Researcher: How does a binder grip a surface that mixes exposed hydrocarbon with clustered acids and a loop of polar backbone? That is the problem at this site on von Willebrand factor A domain-containing protein 5A-like, from Clupeocephala.

The target, possibly one domain of the protein, is: DPLLQLVSLQKASGSWRLDEDLAAVLGKTKEEVEKAKPKLVWASILALIWLHGFKMDAKEEWELLSMKAASWIKAQNPCQSDCVEAGNKLLGCSVKKEALSL

The starting minibinder, 94 residues long, is: SNLNPAEKANQKEIRKLFRKLKKAAKILKPLLIKGRKKKYISEKTFRLFSYIRRDAMKIAKRVVKARPNKRGVRGMKIFVKTVQDNVQQVRNAQ

Modeller: It has to cover the greasy side chains while giving partners to the polar groups it buries, here using its second and third helices. Every structure and binding verdict that follows is computed, not measured.

Researcher: Each mutant carries one change to the best binder so far, the incumbent, and is compared with it. What does K81Y do?

Modeller: Lys81, in helix 3, hydrogen-bonds to the backbone of target Val7 and Gln10 and rests against Val7 and Ser8. The mutant is far less likely to bind, by the model. No reliable pose emerges, so I can only infer that a rigid ring cannot replace an amine reaching backbone carbonyls.

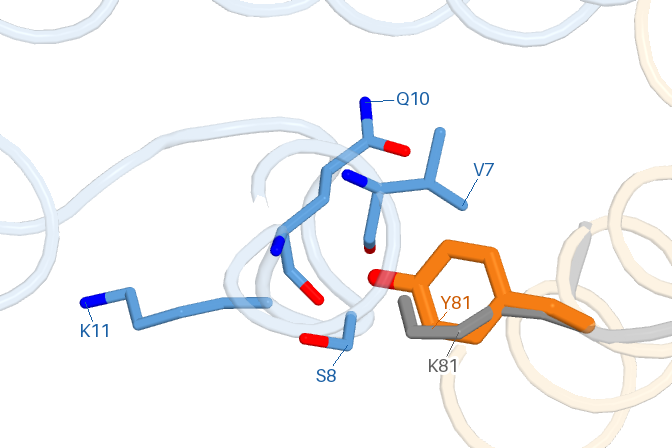
K81Y is laid onto the starting pose near target Val7, Ser8, Gln10 and Lys11, with the old side chain gray, the new one orange and target residues blue. Throughout, dashed lines are the polar contacts of just the one model drawn; the discussion ignores those that don't recur across predictions.

Researcher: What about I59K, in helix 2?

Modeller: Ile59 lies against target Glu60. Lysine is predicted to bind better, and this mutant becomes the incumbent. It forms a salt bridge with target Glu63 and touches Leu64, so a positive tip probably suits this acidic patch. Binder Asp55 now also sits near the like-charged Glu63.

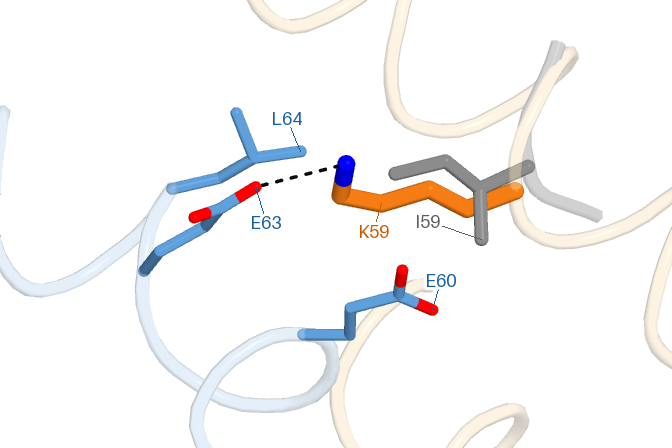
I59K is shown with target Glu60, Glu63 and Leu64.

Researcher: And N69S?

Modeller: Asn69 sits in a binder loop, without lasting contact with the target. Predicted binding is about the same, so the incumbent stays. Serine finds no regular partner either, which probably explains the indifference.

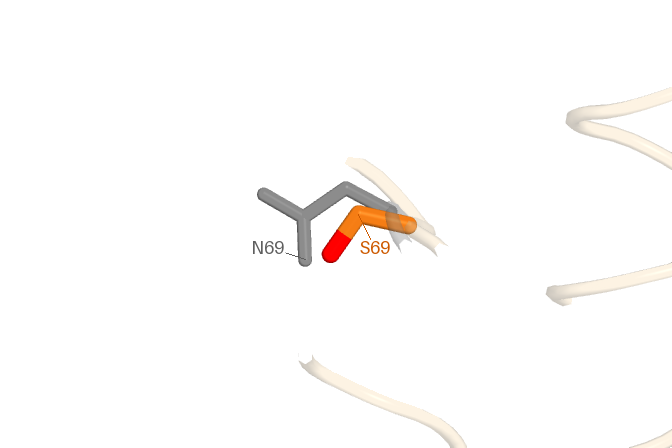
N69S appears with no target residue near enough to draw.

Researcher: Does Q84K matter?

Modeller: Gln84 is on helix 3 but does not consistently touch the target. The mutant is about as likely to bind, by the model, and is not kept. Lysine is equally unengaged, and a charge without a partner seems to add little.

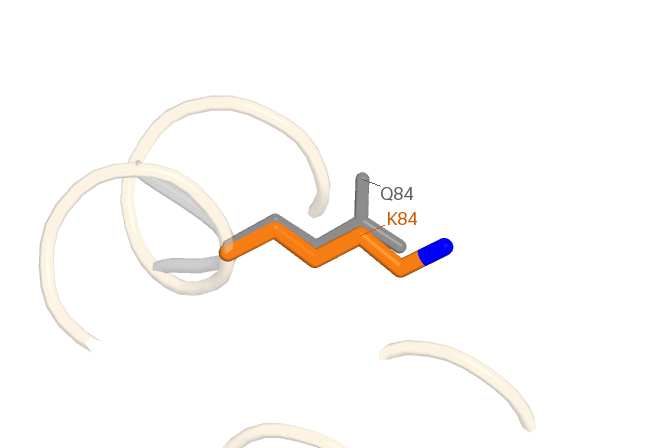
Q84K is pictured with no target residue in drawing range.

Researcher: How does Q89D fare?

Modeller: Gln89, late in helix 3, hydrogen-bonds to target Lys68. The predicted stability of the complex hardly moves, and glutamine stays. Aspartate makes a salt bridge to the same lysine, and binder Thr82 meets target Leu64. One polar link may simply be replacing another of similar worth.

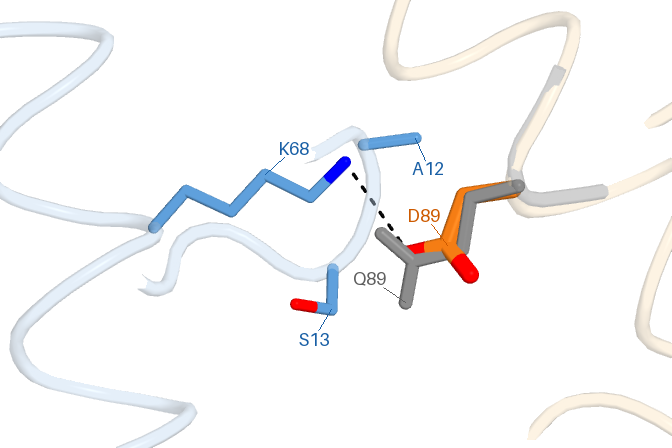
Q89D is drawn beside target Ala12, Ser13 and Lys68.

Researcher: What happens with D55Q?

Modeller: Asp55, in helix 2, touches target Leu64 and lies close to the negative Glu63. Glutamine is predicted to bind about equally well and is not adopted. It keeps the Leu64 contact and removes the pairing of like charges, suggesting that this repulsion costs little.

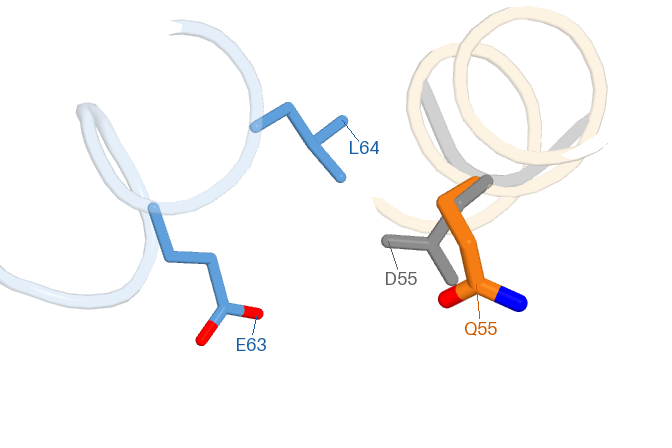
D55Q is shown near target Glu63 and Leu64.

Researcher: And K77I?

Modeller: Lys77, in helix 3, leans on target Leu4. The change is predicted to stabilize the complex and joins I59K in the incumbent. Isoleucine touches the same leucine, while binder Thr82 gains contact with target Leu64. A branched hydrocarbon is plausibly a better neighbour for leucine than a flexible, charged chain.

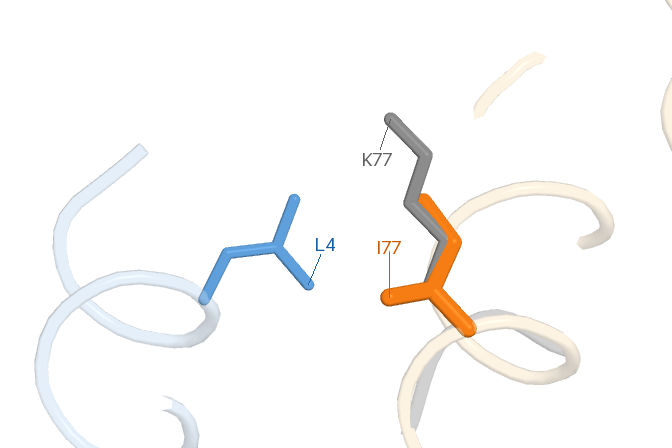
K77I appears next to target Leu4.

Researcher: What does N86Y do?

Modeller: Asn86, in helix 3, hydrogen-bonds to target Lys68. This mutant is predicted to bind worse. Tyrosine lies against Lys68 and bonds to the backbone of target Leu64, but binder Phe49 loses Lys68, and binder Tyr51 loses target Leu64 and Met67. The large ring may crowd helix 2 away from its partners.

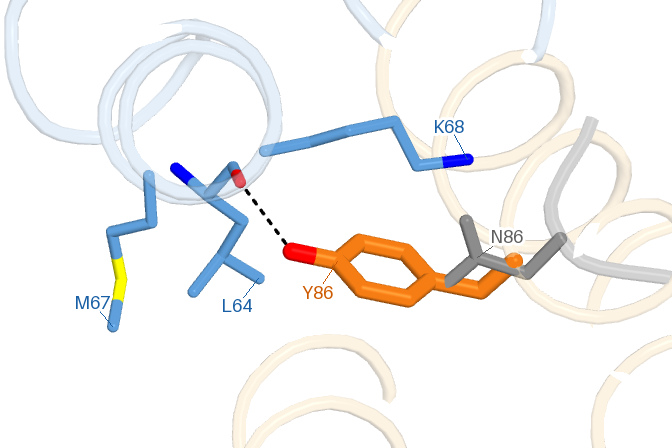
N86Y is drawn with target Leu64, Met67 and Lys68.

Researcher: How about K81Q?

Modeller: Lys81 bonds to the target backbone at both Val7 and Gln10, and touches Ser8. With glutamine, the model makes binding far less likely. Only the bond and packing with Val7 survive. Binder Gly75 also loses its backbone hydrogen bond to target Glu61, and binder Thr82 parts from target Leu64 and Leu65. A shorter, neutral donor apparently cannot hold both backbone sites.

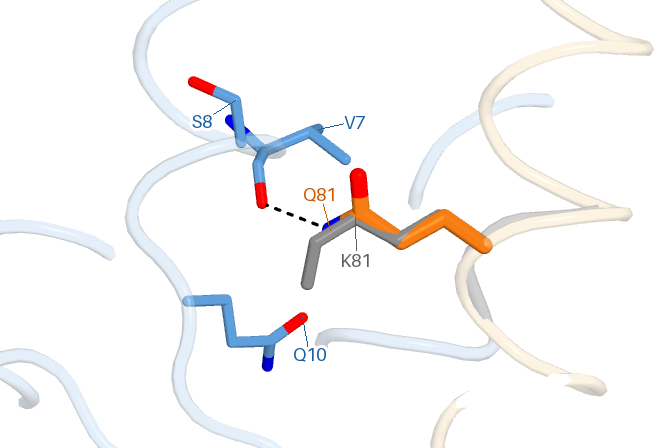
K81Q is shown beside target Val7, Ser8 and Gln10.

Researcher: And D85Y?

Modeller: Asp85, in helix 3, sits against Ala12 in the target's loop. Tyrosine is predicted to destabilize the complex greatly. It touches target Lys11 as well as Ala12, but binder Thr82 loses target Leu65. Extra bulk here may disturb the seating of the helix.

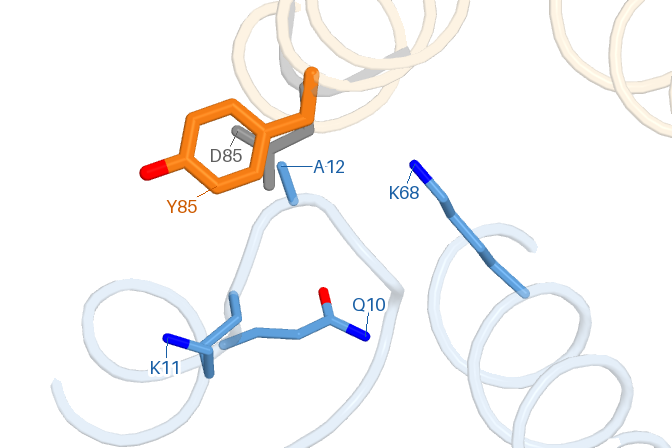
D85Y appears among target Gln10, Lys11, Ala12 and Lys68.

Researcher: What comes of R74K?

Modeller: Arg74, in helix 3, forms salt bridges with target Asp1 and Glu61 while lying across Leu3 and Leu4. The prediction is worse binding. Lysine retains Asp1 and both leucines, but Glu61 loses the bridge and its bond to binder Gly75. Arginine's broad, forked head probably spans acids that a single amine cannot.

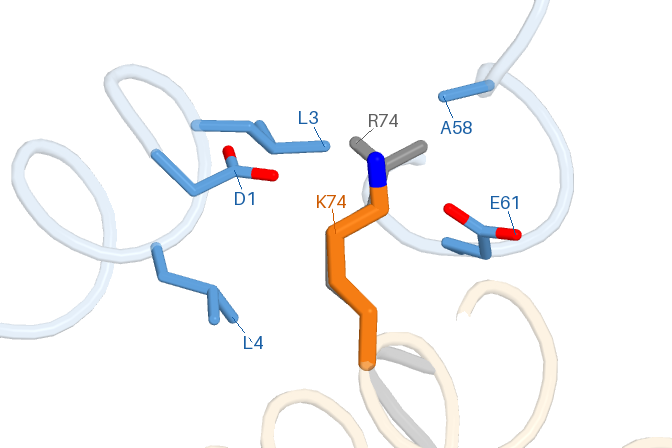
R74K is pictured with target Asp1, Leu3, Leu4 and Glu61.

Researcher: What about I78R?

Modeller: Ile78, in helix 3, nestles among target Leu3, Leu4, Val7 and Glu61. By the model, the mutant is much less likely to bind. It cannot be placed with confidence, so its contacts are unknown. A long, charged side chain presumably fits poorly in this largely nonpolar spot.

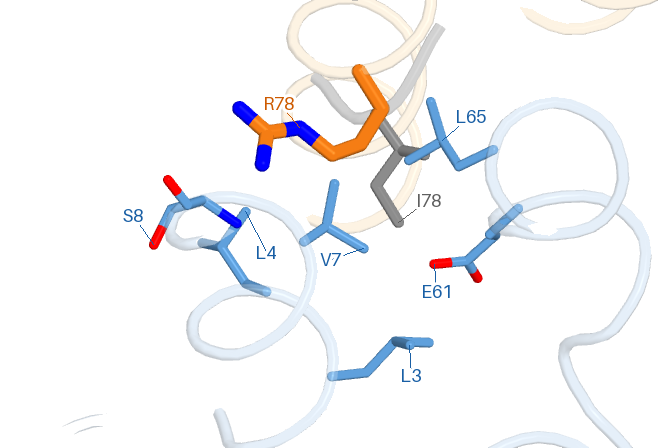
I78R is shown with nearby target residues including Leu3, Leu4, Val7 and Glu61.

Researcher: And R74V?

Modeller: Arg74 links target Asp1 and Glu61 and covers Leu3 and Leu4. Valine is predicted to bind far worse. Of those partners it keeps only Leu4, and binder Gly75 loses its bond to Glu61, although binder Gln88 gains target Ala12. Losing both charge and reach would explain a larger penalty than lysine's.

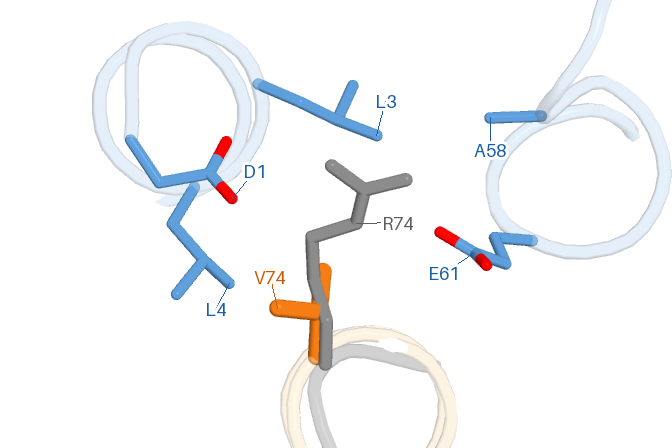
R74V is drawn near target Asp1, Leu3, Leu4 and Glu61.

Researcher: How does K81V compare?

Modeller: Lys81 runs past target Val7 and Ser8, bonding to the backbone of Val7 and Gln10. A large destabilization of the complex is predicted. Valine merely touches Val7, and binder Thr82 loses target Leu64. Its side chain cannot donate hydrogen bonds, and all three substitutions point to a need for lysine's length and amine.

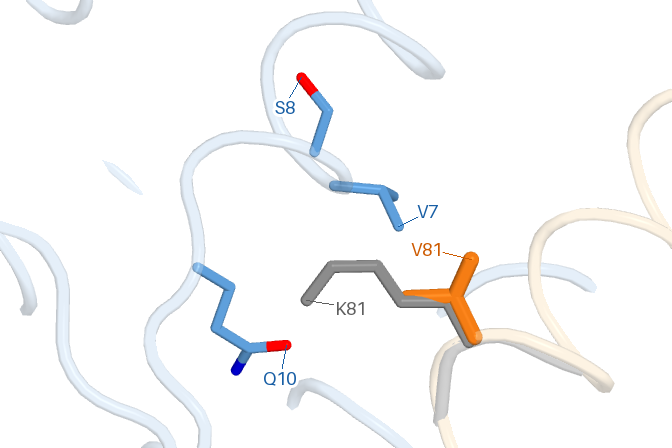
K81V appears with target Val7, Ser8 and Gln10.

Researcher: What does R71K do?

Modeller: Arg71, early in helix 3, bonds to the backbone of target Asp57 and forms a salt bridge with Glu61. Modelled binding is essentially unchanged, so arginine stays. Lysine keeps the backbone bond and touches Glu61 without the bridge. That bridge seems dispensable, perhaps because binder Arg74 also pairs with this acid.

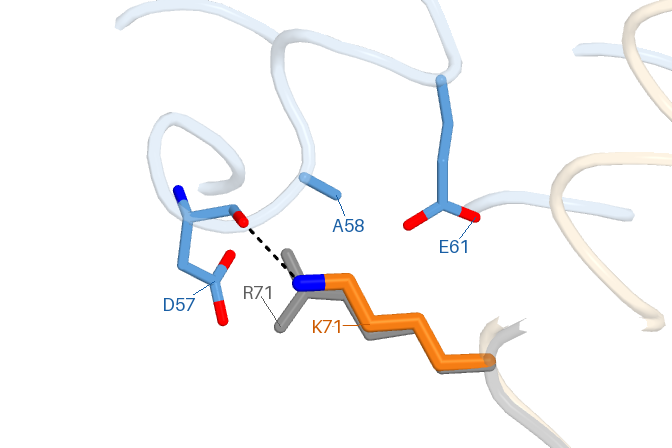
R71K is shown beside target Asp57, Ala58 and Glu61.

Researcher: And N86Q?

Modeller: Asn86 has its hydrogen bond to target Lys68. The mutant is predicted to bind much like the incumbent, which remains. Glutamine rests on Lys68 without that bond, while binder Gln88 and Gln89 gain target Ala12 and Ser13, respectively. This suggests that tyrosine's trouble is bulk more than the missing bond.

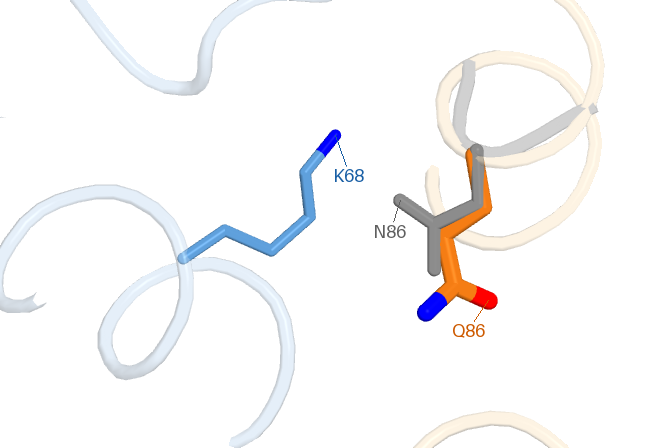
N86Q is pictured next to target Lys68.

Researcher: What happens with F49L?

Modeller: Phe49, in helix 2, lies against target Lys68. Leucine makes the design more likely to bind, by the model, and enters the incumbent. It keeps that contact, binder Ile52 now reaches Lys68 too, and binder Gln88 and Gln89 meet target Ala12. The smaller side chain may let both helices settle closer.

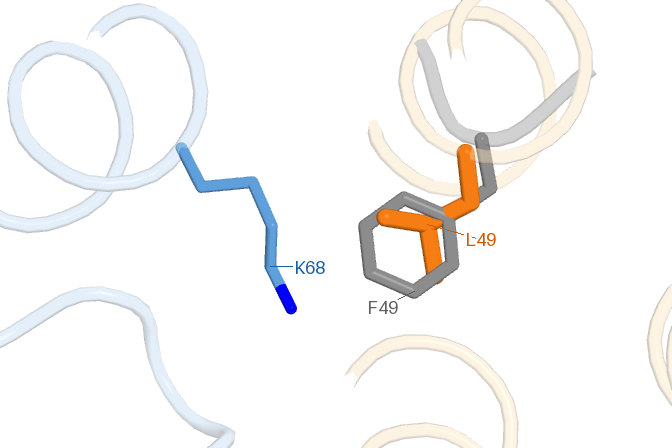
F49L is drawn with target Lys68.

Researcher: How about R74F?

Modeller: Arg74 still pairs with target Asp1 and Glu61, over Leu3 and Leu4. Phenylalanine is predicted to destabilize the complex severely. The ring touches Asp1 and Leu4 but forms no salt bridge. Binder Gly75 loses Glu61, and binder Gln89 loses target Ala12. Size, it seems, cannot stand in for charge.

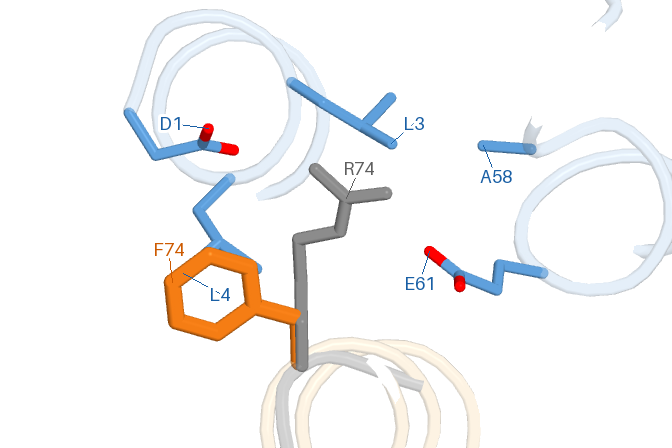
R74F appears among target Asp1, Leu3, Leu4 and Glu61.

Researcher: And D85L?

Modeller: Asp85 contacts only target Ala12. Leucine is predicted to bind worse. It touches target Gln10 and Ala12, but binder Lys81 loses its bond to target Val7 and its contact with Ser8, and binder Arg71 loses its bond to target Asp57. As with tyrosine, a larger, greasier residue appears to gain local contact at a cost elsewhere.

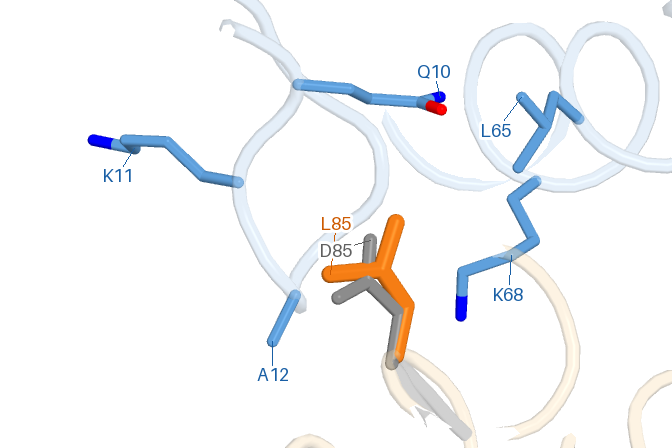
D85L is shown with target Gln10, Lys11, Ala12, Leu65 and Lys68.

Researcher: Which design ranks highest overall?

Modeller: The one carrying I59K, K77I and F49L. It is predicted to bind far better than the start, with a confidently modelled interface.

Its sequence is: SNLNPAEKANQKEIRKLFRKLKKAAKILKPLLIKGRKKKYISEKTFRLLSYIRRDAMKKAKRVVKARPNKRGVRGMIIFVKTVQDNVQQVRNAQ

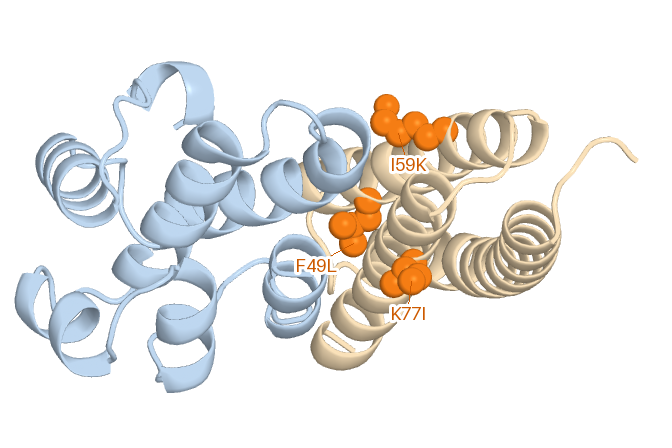
The whole final complex is shown with the target pale blue, the binder pale orange and the side chains changed from the start as orange spheres.

Researcher: So what does this target want from a binder?

Modeller: The predictions favor three anchors on binder helix 3. Arg74 spans target Asp1 and Glu61, hydrophobic Ile78 sits among target Leu3, Leu4 and Val7, and Lys81 reaches the target backbone at Val7 and Gln10. Around them, they favor isoleucine at binder position 77 against target Leu4, leucine at 49 beside target Lys68, and lysine at 59 facing target Glu63.

The polar swaps at binder positions 55, 69, 71, 84 and 89 make little predicted difference. What the predictions disfavor is replacing Arg74 or Lys81, even with similar residues, putting a long charged chain at 78, or adding hydrophobic bulk at 85 and 86, where modest polar side chains appear to leave the neighbouring contacts intact.